The target is the KH-like domain of the GTPase Der from Paraburkholderia phytofirmans.

Target sequence: AKLPTPKLTRALIDAVEFQQPRRRGPVRPKLRYAHQGGQNPPIIVIHGNALDAITETYKRYLENRFRETFKLTGTPLRIEFRSST

Starting antibody Fv, numbered sequentially along each chain: VH: QVQLVQSGAEVKKPGASVKVSCKASGYTFTSYFMHWVRQAPGQGLEWVGWIYPSLDITFYAQKFRGRVTMTRDTSISTAYMELSRLRSDDTAVYYCARTHSTSPKEGDSFDPWGRGTLVTVSS VL: QAVLTQPPSVSGAPGQRVTISCTGSSSVDLEDNAVHWYQQLPGTAPKLLIYEDNERPSGVPDRFSGSKSGTSASLAITGLQAEDEADYYCQSFDDSLHAAVFGGGTQLTVL

This is the structural model for those sequences.
Amino acid sequence: AKLPTPKLTRALIDAVEFQQPRRRGPVRPKLRYAHQGGQNPPIIVIHGNALDAITETYKRYLENRFRETFKLTGTPLRIEFRSST
Amino acid sequence: QVQLVQSGAEVKKPGASVKVSCKASGYTFTSYFMHWVRQAPGQGLEWVGWIYPSLDITFYAQKFRGRVTMTRDTSISTAYMELSRLRSDDTAVYYCARTHSTSPKEGDSFDPWGRGTLVTVSS
Amino acid sequence: QAVLTQPPSVSGAPGQRVTISCTGSSSVDLEDNAVHWYQQLPGTAPKLLIYEDNERPSGVPDRFSGSKSGTSASLAITGLQAEDEADYYCQSFDDSLHAAVFGGGTQLTVL
């Protein structure tokens, strides 16, 4: 089933508010919105700024939050980041 | 009771900027997305963008990117929308509208709305 | 280019049932995105009438109902009353623009 962008973006924002990504020096990643990029497996594309600073640990945190929110337990899930400057 | 109180009507010349305010009360301002929607006289509703006040994250409709800036002051629970390089076709009532819910299981529906701020752009 | 299509006007007599349609497009796919409905009385701000296809917020009478099938959504108003005379907008989401979109609006006249 398709994951609607408004619900994905809300879930992203909730996850970031609960636990923000760590700052890397003066730079903090800013995660702005999310949409689905594929279905088998589900691919969630996250847009924002300075996303190359996102750690693998934080990426796994986001994956777990999305799985819980959308009841995708046991489903392979992939996050792709798209950073604008 | 949840309320969104907007600033008063504005008259501007082409090329100027306008900044509309939206003061929220009756709920936790920082926990809800705030959207801006405009309506030209006799026309339908047109979405402008949103801000999430807690994290100061914004997203603008493509038509307005480069001309619109959404900000907020969380100490007074107020959201702002500024539109620059105004044209006559920017004449409209500008509404702020809160998302109905904070739940990620709901889409973005809008409840409540402010009463609107008329911005008139004329030479 | 993304458009939600609504009839420009509908009419009905008091006590009757009217429906207002809202049809998606290739970029506004209503199978995948929820539809919300708003009532705008003359000179006032829009008011949320139906959200998530068929849910009513508190205070909206049950004579207003929403439904969705495939790429089309419908707002039904039964027991039509004079105060229902207003403009009605559907709203959903444009997948290509990642943006909320409104239909063009429907003017309801009570005869």

All structures and binding effects described here are computer predictions, not measurements.

Round 1. What does heavy-chain T102→G, in CDR-H3, do to binding?

Prediction: The mutant is expected to bind about as well as the starting design, which remains the incumbent, or best design so far. The threonine's backbone hydrogen-bonds to target R10, whereas glycine only grazes that residue. The backbones of heavy-chain E106 and G107 now bond to the arginine, which may make up for the loss.

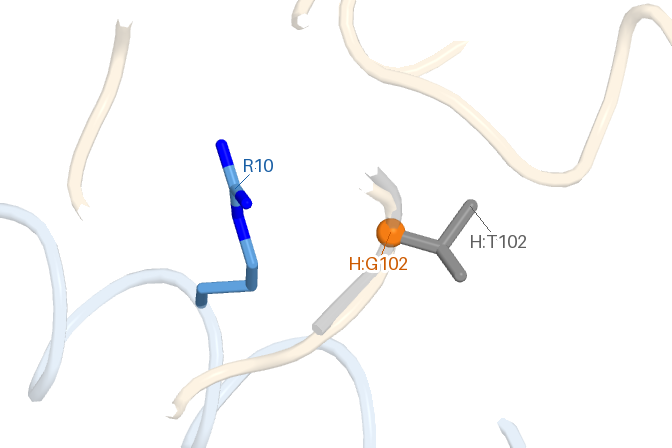
Heavy-chain T102→G beside target R10, with the old side chain in gray, the new one in orange and target residues in blue. In every panel, a dashed line is a polar contact in that particular model; only those that persist from model to model count as bonds in the text.

Round 2. How does heavy-chain Y52→H, in CDR-H2, fare?

Prediction: A far weaker binder is expected, and the mutation is dropped. Tyrosine lies against I13 and E17 on a target helix and hydrogen-bonds to the glutamate. Histidine is shorter and may be unable to do both jobs, though the mutant has no reliable pose in which to check this.

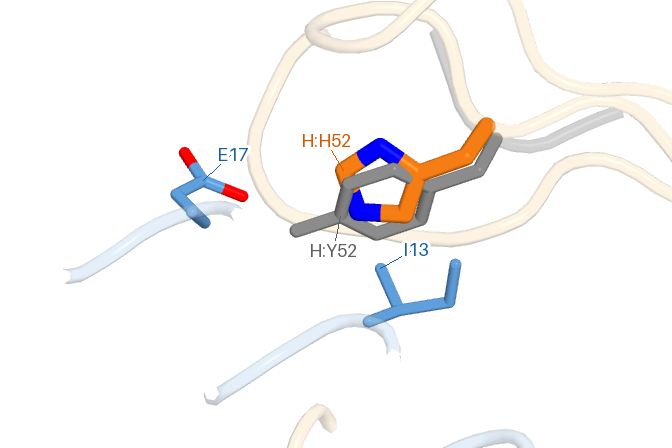
Heavy-chain Y52→H with target I13 and E17.

Round 3. What follows from light-chain H98→S, in CDR-L3?

Prediction: This is expected to be a much weaker binder, so the incumbent stays. Histidine rests against Y33 and H35 on a target strand, while the small serine reaches only Y33. Salt bridges from light-chain D32 and E52 to target K2 and K7 also disappear. Although the heavy chain finds some new contacts, the ring may be needed to seat the light chain.

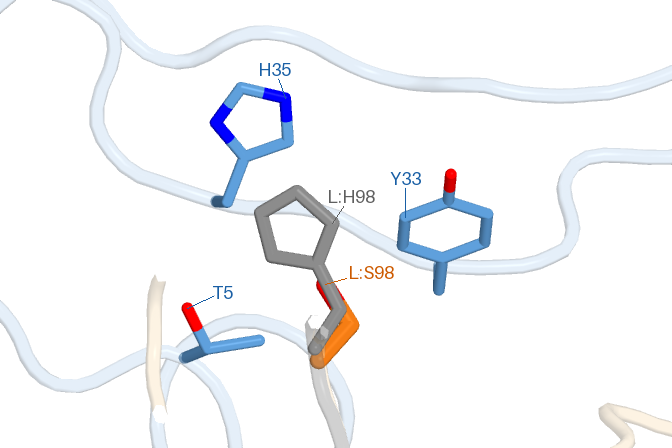
Light-chain H98→S with target T5, Y33 and H35.

Round 4. What is the effect of heavy-chain P104→V, in CDR-H3?

Prediction: The mutant is expected to be a stronger binder and becomes the incumbent. Proline contacts target R10, A11 and T69. Valine keeps these and adds target K7 and F70, suggesting that its branched, nonpolar side chain covers this helical patch more fully. Heavy-chain K105 also no longer sits near the like-charged target K71, which may help.

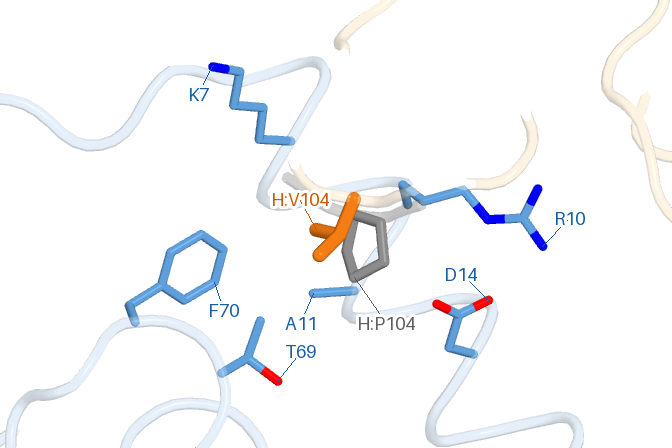
Heavy-chain P104→V among target K7, R10, A11, T69 and F70.

Round 5. What happens when heavy-chain G107→D, in CDR-H3, is paired with light-chain E52→Y, in CDR-L2?

Prediction: The pair is expected to give a far weaker binder and is not kept. In the incumbent, the glycine brushes target K7 and the glutamate forms a salt bridge with it. The mutant cannot be placed with confidence. Tyrosine removes the bridging charge, and aspartate might crowd or stiffen its loop, but neither mutation can be blamed alone.

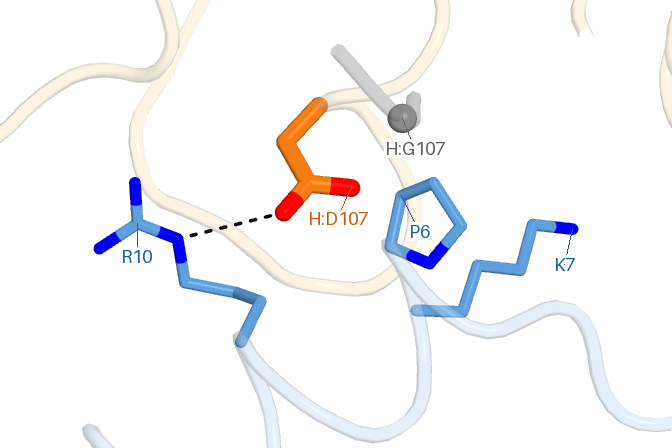
Heavy-chain G107→D near target P6, K7 and R10.

Round 6. How does light-chain N33→V, in CDR-L1, compare with the incumbent?

Prediction: It is expected to be a weaker binder, and asparagine stays. The asparagine lightly touches target P4 and P6, while valine makes no consistent contact. Elsewhere, light-chain D95 gains a hydrogen bond to target T5, and heavy-chain F33 loses its packing against target I13. These small shifts do not clearly explain the decline.

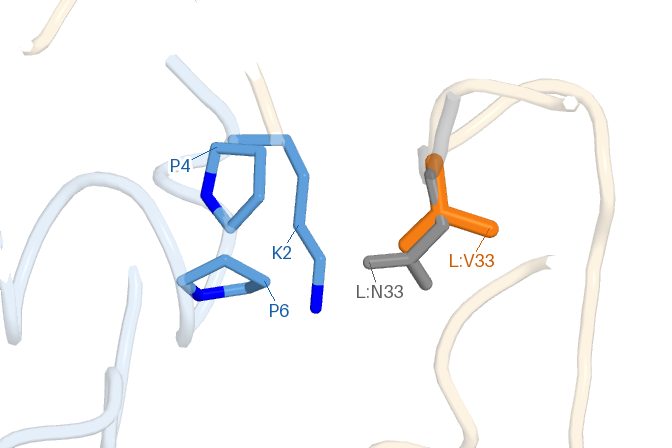
Light-chain N33→V near target K2, P4 and P6.

Round 7. What does light-chain F93→H, in CDR-L3, do?

Prediction: Binding is expected to be essentially unchanged, so the incumbent stands. Both rings lie against target T5 and P6, suggesting that either suits this spot. Histidine adds a hydrogen bond to target T5, perhaps offset by the loss of contact between heavy-chain F33 and target I13.

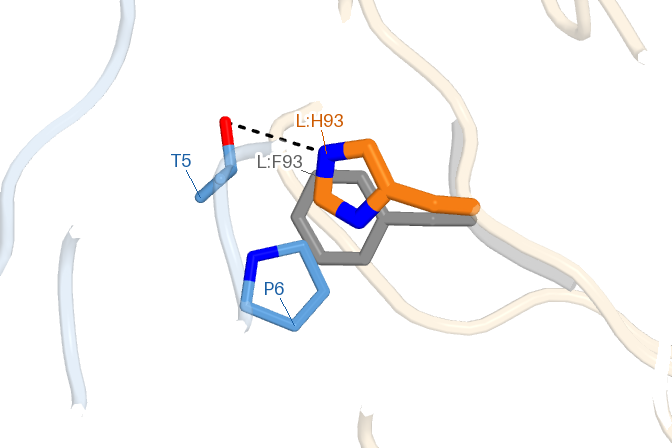
Light-chain F93→H with target T5 and P6.

Round 8. How does heavy-chain Y52→H fare with heavy-chain V104 in place?

Prediction: Again a far weaker binder is expected, and tyrosine is retained. In this incumbent it hydrogen-bonds to target R10 as well as E17, while packing against I13 and E17. Histidine once more yields no dependable pose. The result in both backgrounds suggests that the tyrosine's reach and hydroxyl suit this helix.

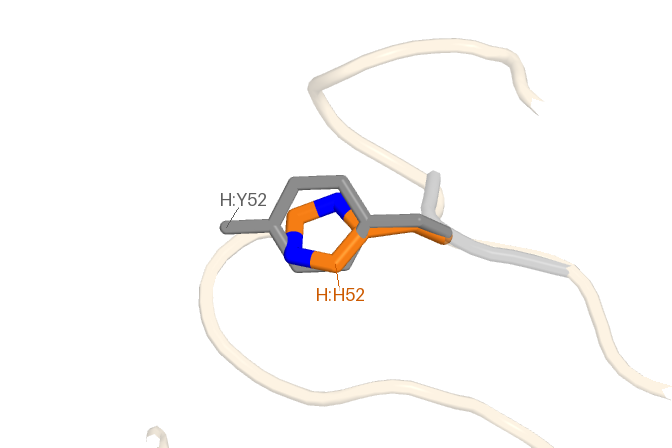
Heavy-chain Y52→H, with the earlier binder superimposed on the new pose.

Round 9. What comes of heavy-chain I57→Y, in CDR-H2?

Prediction: This design is expected to be a slightly stronger binder and takes over as the incumbent. Isoleucine contacts K30 and R32 on the target strand. Tyrosine also reaches target I13 and L31 and hydrogen-bonds to the L31 backbone, so it spans strand and helix. The backbone hydrogen bond between heavy-chain D56 and target K30 is lost, which may limit the gain.

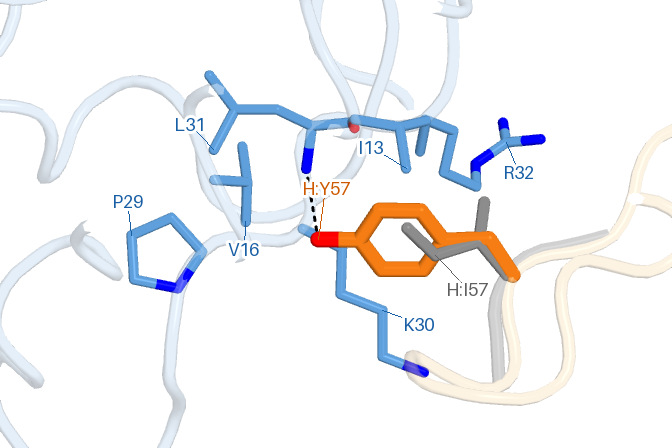
Heavy-chain I57→Y with target I13, K30, L31 and R32.

Round 10. What does heavy-chain T102→G do in a design carrying heavy-chain Y57 and V104?

Prediction: Here it is expected to make a much weaker binder and is discarded. Threonine and glycine both merely skim target R10, so local contacts do not explain the drop. Despite new CDR-H2 packing, heavy-chain S31 and Y52 lose hydrogen bonds to target R10, and heavy-chain F33 leaves target T9. Glycine may let the loop rearrange, at a cost that depends on the surrounding sequence, since round 1 tolerates it.

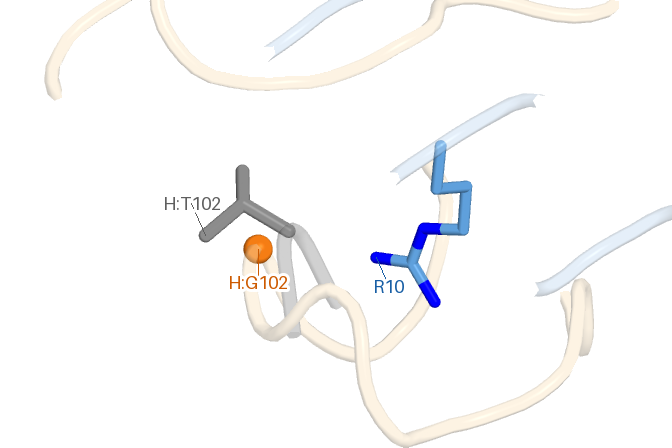
Heavy-chain T102→G next to target R10.

Round 11. What is the effect of light-chain D32→N, in CDR-L1?

Prediction: A comparable binder is expected, and the incumbent is kept. Aspartate and the similarly shaped asparagine both rest against target K2. Light-chain D29 gains a salt bridge to that lysine, while heavy-chain K105 loses its backbone hydrogen bond to target K7. The charge of light-chain D32 appears dispensable here, perhaps because another acid is nearby.

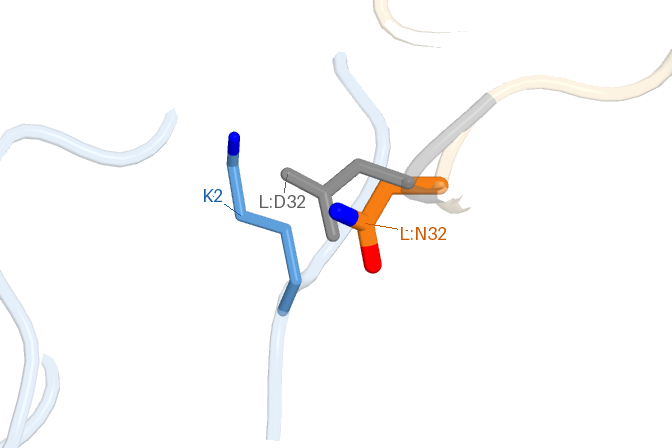
Light-chain D32→N beside target K2.

Round 12. How does the design respond to heavy-chain S54→N, in CDR-H2?

Prediction: It is expected to be neither a stronger nor a weaker binder, and serine remains. Both side chains hydrogen-bond to target E17, so either small donor seems adequate. Farther away, light-chain D32 gains a salt bridge with target K2, and light-chain H98 loses contact with target Y33.

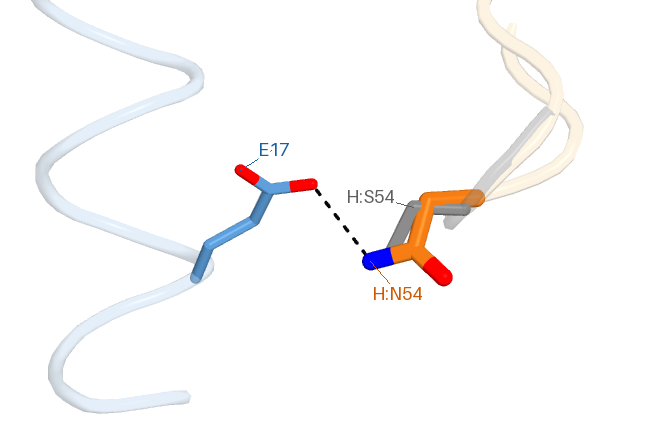
Heavy-chain S54→N beside target E17.

Round 13. What results from combining heavy-chain T102→G with light-chain D32→L?

Prediction: The combination is expected to be a far weaker binder, leaving the incumbent in place. The glycine backbone hydrogen-bonds to target R10, which threonine only grazes, and leucine adds target P4 to the aspartate's contact with K2. However, heavy-chain F33 and Y52 lose their hold on target R10. This resembles round 10, but the leucine is not tested alone, so its share is unknown.

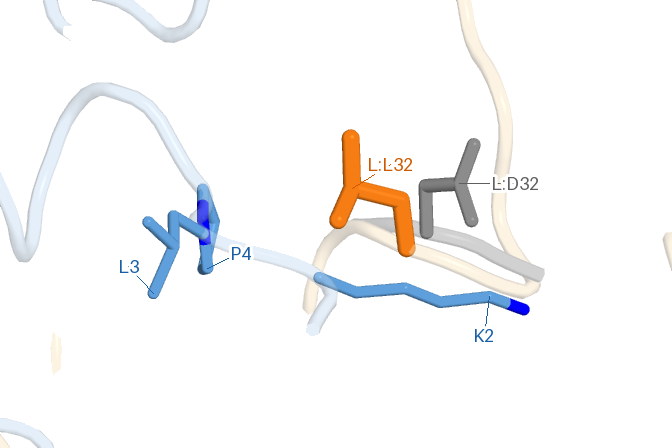
Light-chain D32→L with target K2, L3 and P4.

Round 14. What happens with heavy-chain V104→P and D108→W together, both in CDR-H3?

Prediction: A slightly stronger binder is expected, and both mutations enter the incumbent. The restored proline keeps target R10, A11 and T69 but gives up K7 and F70. The aspartate touches only target P6, whereas the broad tryptophan ring covers P6 and T9. Heavy-chain T102 gains a backbone hydrogen bond to target R10, and light-chain E52 loses its salt bridge to target K7. The tryptophan's packing may outweigh the losses, but the paired mutations cannot be credited separately.

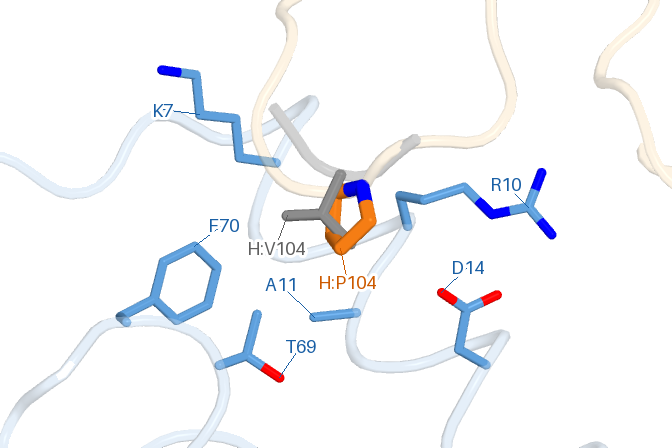
Heavy-chain V104→P among target K7, R10, A11, T69 and F70.

Round 15. How does light-chain H98→T, in CDR-L3, fare?

Prediction: The mutant is expected to be a much weaker binder and is set aside. Histidine lies against target Y33 and H35, while the threonine variant has no trustworthy pose. Together with the serine in round 3, this suggests that a small hydroxyl side chain cannot stand in for the ring.

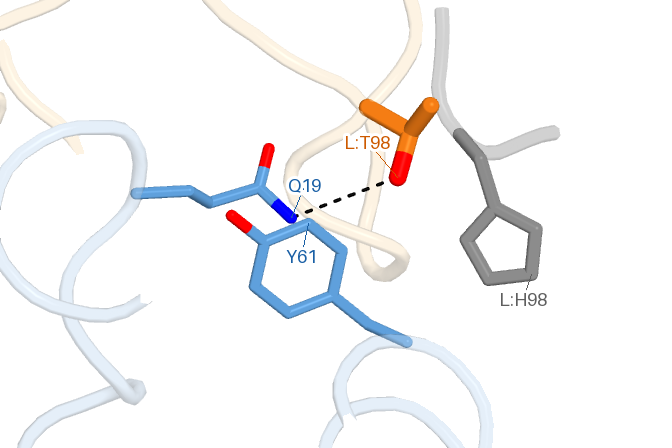
Light-chain H98→T with target Q19 and Y61, the earlier binder superimposed on the new pose.

The best design overall comes from round 14. It has a confidently modelled interface and is expected to be a far stronger binder than the starting antibody. With proline restored at heavy-chain position 104, it differs from the start only by heavy-chain I57→Y and D108→W.

Final sequence: VH: QVQLVQSGAEVKKPGASVKVSCKASGYTFTSYFMHWVRQAPGQGLEWVGWIYPSLDYTFYAQKFRGRVTMTRDTSISTAYMELSRLRSDDTAVYYCARTHSTSPKEGWSFDPWGRGTLVTVSS VL: QAVLTQPPSVSGAPGQRVTISCTGSSSVDLEDNAVHWYQQLPGTAPKLLIYEDNERPSGVPDRFSGSKSGTSASLAITGLQAEDEADYYCQSFDDSLHAAVFGGGTQLTVL

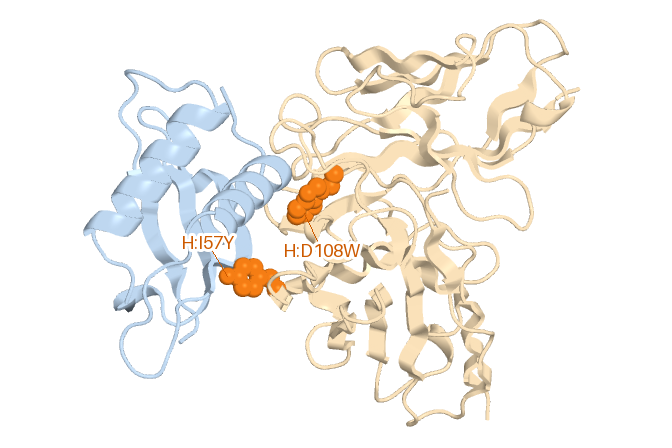
The whole final complex, with the target in pale blue, the binder in pale orange and the side chains from heavy-chain I57→Y and D108→W as orange spheres.

The predictions favor a binder that lays aromatic side chains across the target's first helix and neighboring strand. In the heavy chain, that means F33 against target T9 and I13, Y52 hydrogen-bonding to target R10 and E17, Y57 reaching the backbone of target L31, and F59 against target Y33. Heavy-chain position 54 suits a small hydrogen-bond donor, and position 104 a compact nonpolar residue, either valine alongside D108 or, slightly better, proline alongside W108.

In the light chain, the predictions favor H98 against target Y33 and H35, a ring at position 93 over target T5 and P6, and an acid such as D95 near target K2. They argue against histidine at heavy-chain 52, serine or threonine at light-chain 98, valine at light-chain 33, and heavy-chain G107→D paired with light-chain E52→Y. Glycine at heavy-chain 102 is also risky: it is tolerated in the starting design, but in later ones it accompanies lost contacts around target R10 and much weaker predicted binding.